How does a small helical protein hold on to a surface where oily and charged side chains lie side by side? Covering the oily ones is favorable, but burying a charge without a partner is costly. This is the problem posed by a patch of strands and loops on the DUF6984 domain-containing protein of Acinetobacter vivianii. All structures and binding outcomes here are computed, and none comes from an experiment.

The target sequence is: MKRLLKSGEKDFIFSMLDKINRKDYLSKIFDLVYVNEANDGGMGGLTFFIENNSDFDRSFGEVLVSVEFYDFDKIKVIATLNLDNKNQLYELDIFKVDFSPLSHPLDNSYRIERILD

The starting binder, 73 residues long, is: MEEFSEEVEYSARRYFLAFLEGQDVEDITEEDIDDMVDYLYAKYGDEGISEEMREDLYTFFYDILEEYKKRKE

Each variant is made from the working design, the best one so far, and compared with it.

## E21K and M36G

What happens when the binder takes E21K in a loop and M36G in helix 2? The pair is predicted to weaken binding greatly, leaving no reliable pose. E21 forms salt bridges with the target's K76 and R114, which lysine would probably repel. M36 rests on the target's F95 and F99, and glycine has no side chain to cover them. Either change could be responsible.

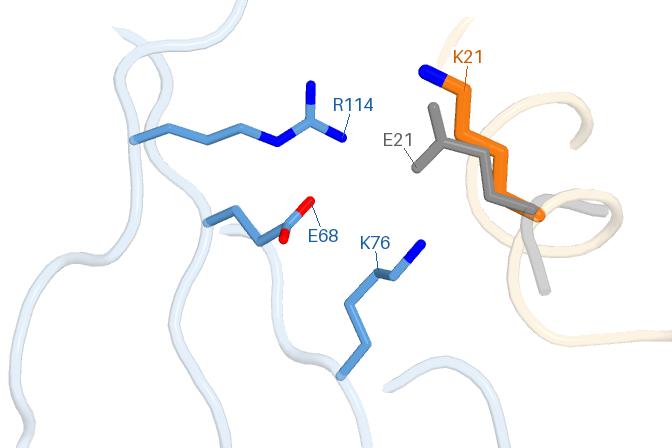
E21K laid onto the earlier design's pose near E68, K76 and R114, with the old side chain gray, the new one orange and target residues blue. Dashes in these pictures mark polar contacts in a single prediction; the text goes by what most predictions agree on, which may be fewer bonds.

## F19Y

Is there room for a hydroxyl in helix 1, through F19Y? Predicted binding falls sharply, and the binder finds no settled position. F19 lies against the target's V97, so a polar tip may be poorly suited to this oily spot.

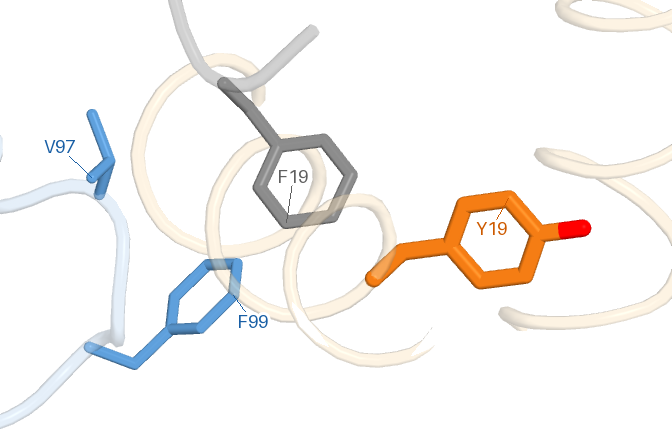
F19Y laid onto the earlier design's pose, beside target V97 and F99.

## Y10I and E67D

How do Y10I in helix 1 and E67D in helix 3 fare together? They are predicted to weaken binding severely, with no dependable pose. The binder's Y10 leans on the target's V63, while E67 makes no lasting contact. The lost ring is the likelier cause, though neither change is tried alone.

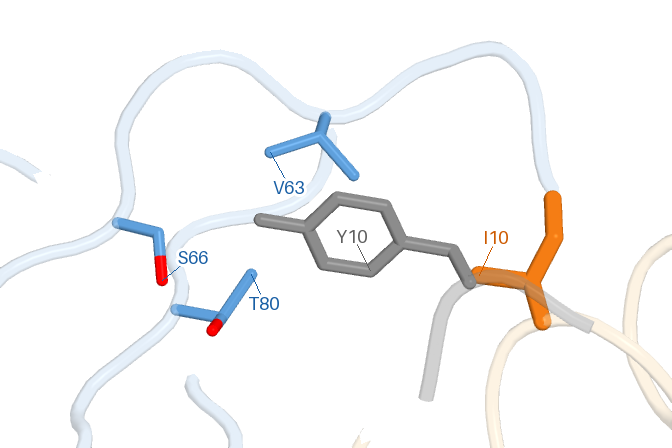
Y10I with target V63, S66 and T80.

## E21W

Can a large ring stand in for the loop's acid, as in E21W? This change is predicted to weaken binding. Tryptophan lies against the target's K76 but gives up the salt bridges to K76 and R114. The binder's Y15 also loses touch with target I78 and T80, and its Y39 loses a hydrogen bond to the backbone of target I94. The acid seems worth keeping, even with the target's like-charged E68 nearby.

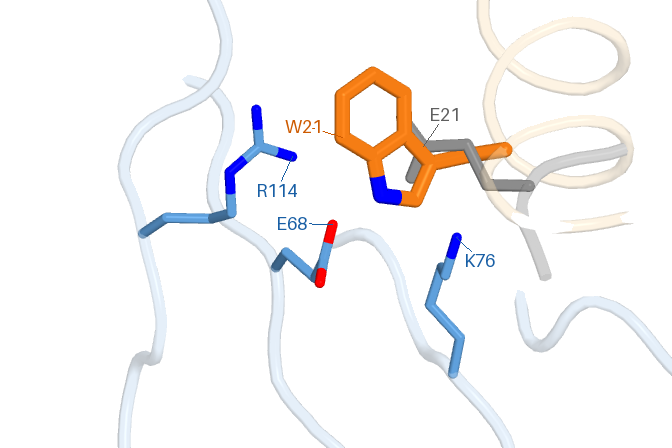
E21W with target E68, K76 and R114.

## F19M

What about F19M, which keeps the position nonpolar? It is predicted to weaken binding a great deal, and no convincing complex forms. Methionine is slimmer and more flexible than the ring that meets the target's V97, which suggests that shape matters as well as oiliness.

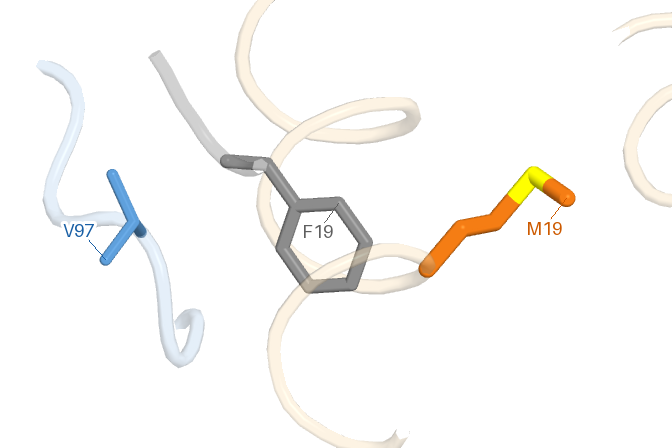
F19M laid onto the earlier design's pose, beside target V97.

## E7I and R14I

What if E7I and R14I make helix 1 greasier? Modelled binding is far weaker, and the pose becomes uncertain. Before the changes, the binder's E7 touches target F60 and sits near the like-charged E91, while R14 reaches target L116. Isoleucine may be too short for these contacts, but the two effects cannot be separated.

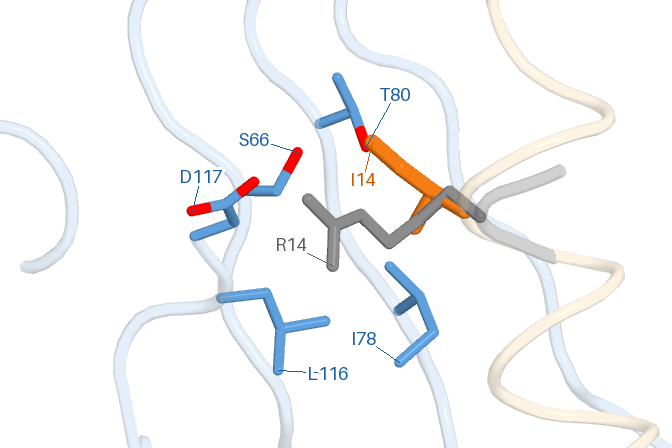
R14I with target S66, I78, T80, L116 and D117.

## E7N and E21K

How does E21K behave alongside E7N? The combination is predicted to weaken binding heavily and gives no trustworthy pose. Asparagine removes a negative charge near the target's E91, but lysine again replaces the partner of target K76 and R114. That reversal is the natural suspect, although it is never isolated.

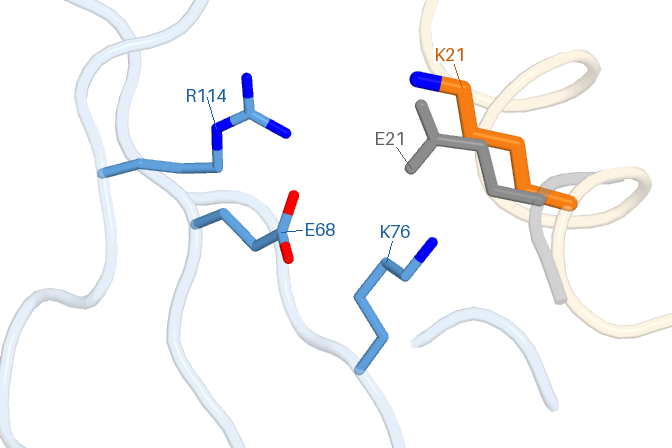
E21K with target E68, K76 and R114.

## E7H and Y39F

What follows from E7H in helix 1 with Y39F in helix 2? Together they are predicted to strengthen binding, and this variant becomes the working design. H7 still touches the target's F60 and now hydrogen-bonds to E91, replacing a likely repulsion. F39 gives up the hydrogen bond to target I94, keeps M43, F95 and F99, and adds D40.

The neighbors adjust too. The binder's R14 moves from target L116 to S66 and I78, its Y15 lets go of I78 and T80, and the backbone of its A42 bonds to target N39. The gain belongs to the two changes as a pair.

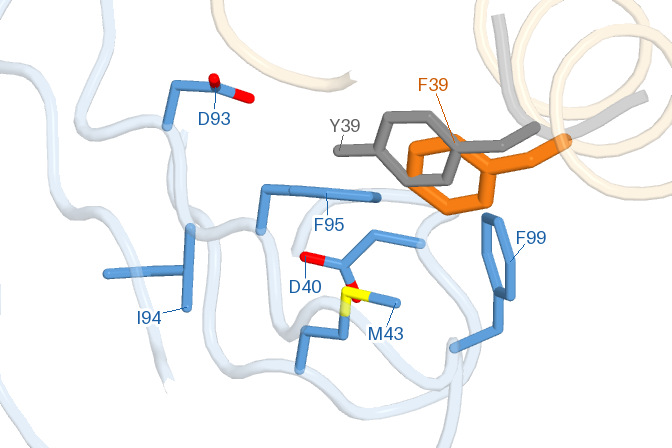
Y39F with target D40, M43, D93, I94, F95 and F99.

## R14H and Y15I

Can helix 1 take the smaller side chains of R14H and Y15I? Binding is predicted to weaken. H14 keeps arginine's contacts with target S66 and I78 and adds L116. I15 still touches target F95 but cannot make tyrosine's hydrogen bond to D93, and the binder's K43 loses its salt bridge to target E91. These polar losses may explain the decline.

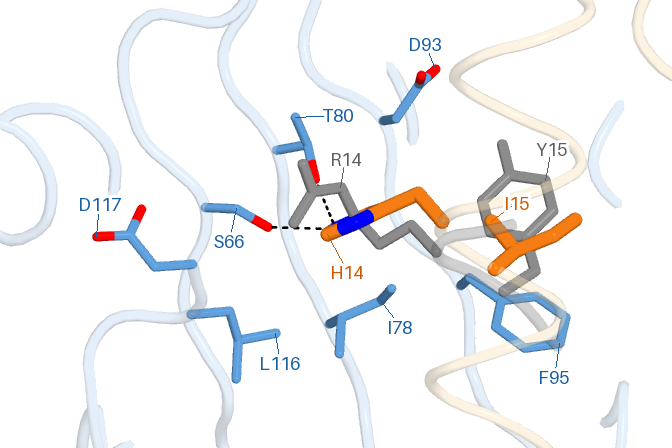
R14H and Y15I with target S66, I78, T80, D93, F95, L116 and D117.

## Y15L

What does Y15L do by itself? It is predicted to weaken binding drastically. Leucine meets the target's I78 and F95 but leaves D93 without tyrosine's hydrogen bond. Binder residues R14, A42 and K43 also lose their links to target I78, N39 and E91, respectively. Oily contact alone appears to be insufficient here.

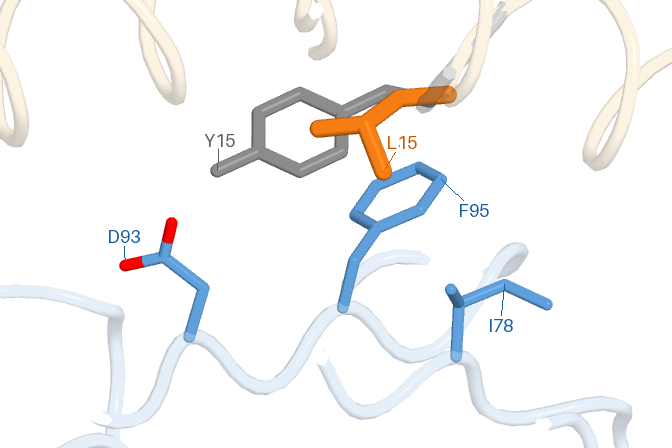
Y15L with target I78, D93 and F95.

## R14V

And R14V, one position earlier? The predicted loss of binding is large, with no well-defined pose. Arginine hydrogen-bonds to the target's S66 and lies along I78. Valine cannot make that bond and has less reach, whereas histidine, tried earlier, keeps both contacts.

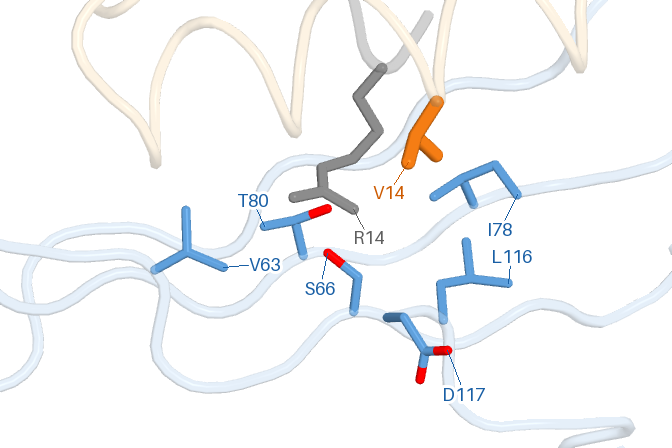
R14V with target V63, S66, I78, T80, L116 and D117.

## Y44R

What comes of Y44R in helix 2? Arginine is predicted to strengthen binding, so the working design now carries E7H, Y39F and Y44R. Y44 has no persistent contact with the target, whereas R44 forms salt bridges with its E91 and D93. A long, positive side chain plausibly suits these neighboring acids.

The binder's K43 gives up E91, and its H7 now bonds to target N82. Its R14 trades the hydrogen bond to target S66 for one to the backbone of D117 and returns to L116.

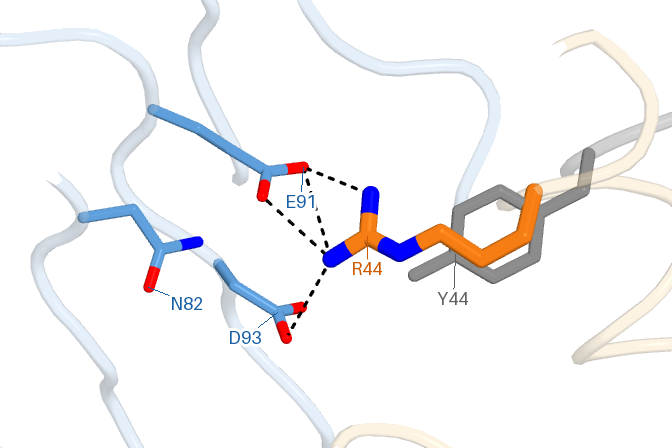
Y44R with target N82, E91 and D93.

## F19Y revisited

How does F19Y fare in this new setting? It is again predicted to weaken binding greatly. Both rings only graze the target's V97, and the binder's H7 loses its bond to target N82. The contacts do not explain so large a drop.

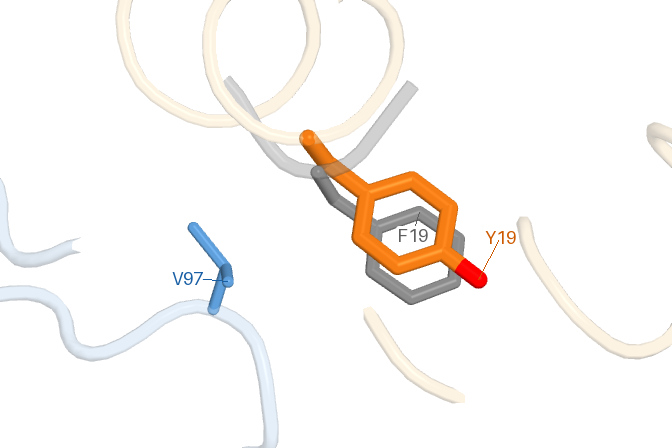
F19Y beside target V97.

## Y15Q

Could glutamine do tyrosine's job, through Y15Q? Predicted binding drops steeply. Q15 keeps the hydrogen bond to target D93 and still touches F95, but no longer lies against D93. The binder's R14 slips off target I78 and L116 toward S66, and H7 loses target N82. The hydrogen bond is apparently not enough without the ring's bulk.

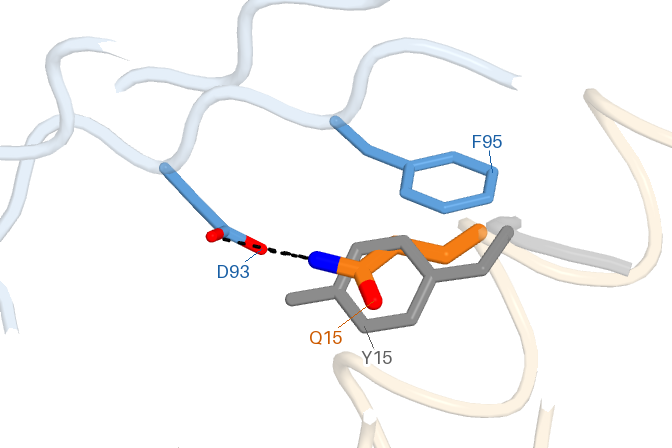
Y15Q with target D93 and F95.

## D35R

What does reversing a charge in helix 2 with D35R do? It leaves predicted binding essentially unchanged, and the working design keeps D35. Both side chains touch the target's F99, and arginine adds a hydrogen bond to the backbone of target D98. An extra contact need not bring a net gain.

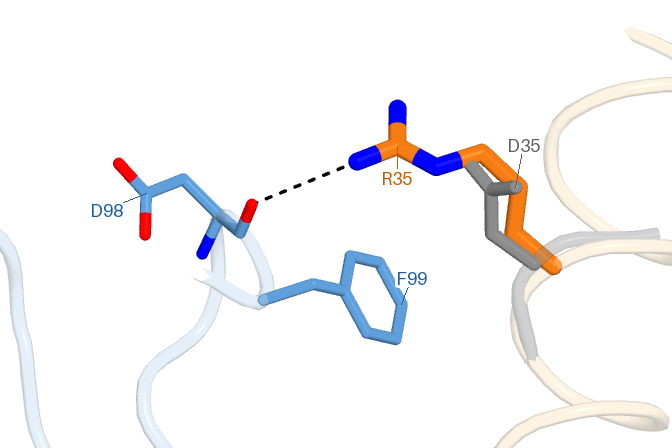
D35R with target D98 and F99.

## Y15L and A42T

What happens when Y15L comes with A42T in helix 2? The two are predicted to weaken binding substantially. T42, like alanine, only brushes the target's N39. L15 keeps target F95 but loses D93, while the binder's R14 leaves target I78 and L116 and its H7 leaves N82. This echoes Y15L alone.

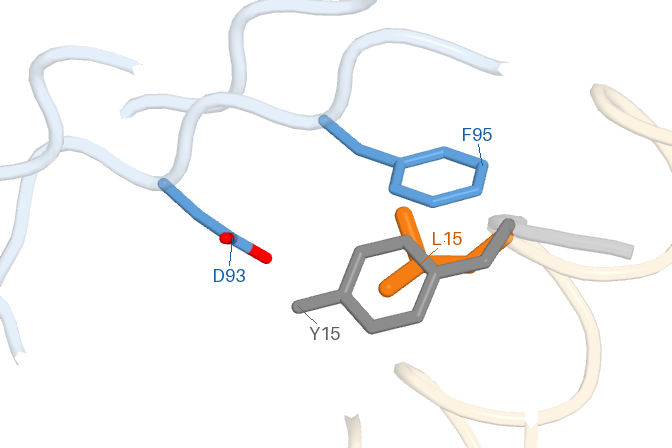
Y15L with target D93 and F95.

## Y15Q and F19Y

How do Y15Q and F19Y act in combination? They are predicted to weaken binding, though less than either does alone. Q15 still bonds to target D93, and Y19 now settles on F95 and F99, perhaps filling space that the smaller glutamine frees. Meanwhile the binder's H7, R14 and D35 lose target N82, I78 and F99, respectively.

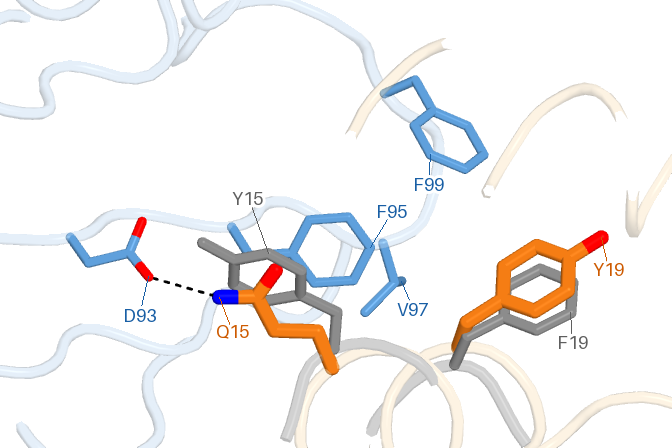
Y15Q and F19Y with target D93, F95, V97 and F99.

## What the target wants

The best design overall carries E7H, Y39F and Y44R. It has a confidently modelled interface and is predicted to bind far more strongly than the starting binder.

Its sequence is: MEEFSEHVEYSARRYFLAFLEGQDVEDITEEDIDDMVDFLYAKRGDEGISEEMREDLYTFFYDILEEYKKRKE

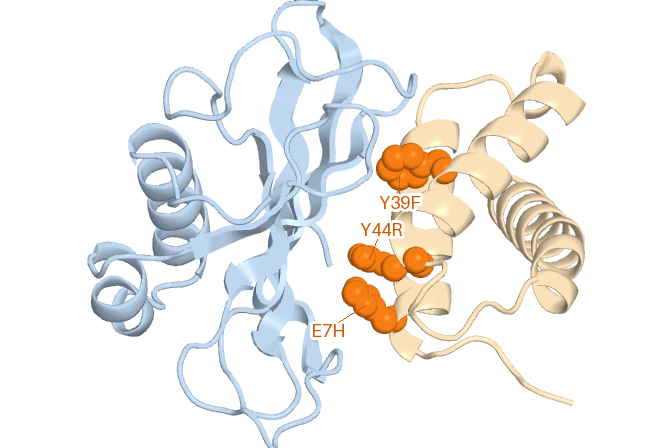
The whole final complex, with the target pale blue, the binder pale orange and the side chains that differ from the start as orange spheres.

The predictions favor a nonpolar center, with binder M36 and F39 covering the target's F95 and F99. Tyrosine at binder position 15 joins this center to the polar rim, resting its ring on target F95 and bonding to D93. Phenylalanine is preferred at 19, although its slight contact with the target does not show why.

Around the rim, they favor matched charges: binder K43 and R44 toward the target's E91 and D93, and binder E21 toward its K76 and R114. Along helix 1, the favored design places H7 by target F60 and N82, Y10 by V63 and S66, and the long R14 across I78 and L116. Position 35 accepts either aspartate or arginine.

The predictions argue against giving up the ring at 15, replacing F19, putting short oily side chains at 14 or removing the acid at 21. Shrinking Y10 or M36 also looks risky, though each is tried only alongside another change.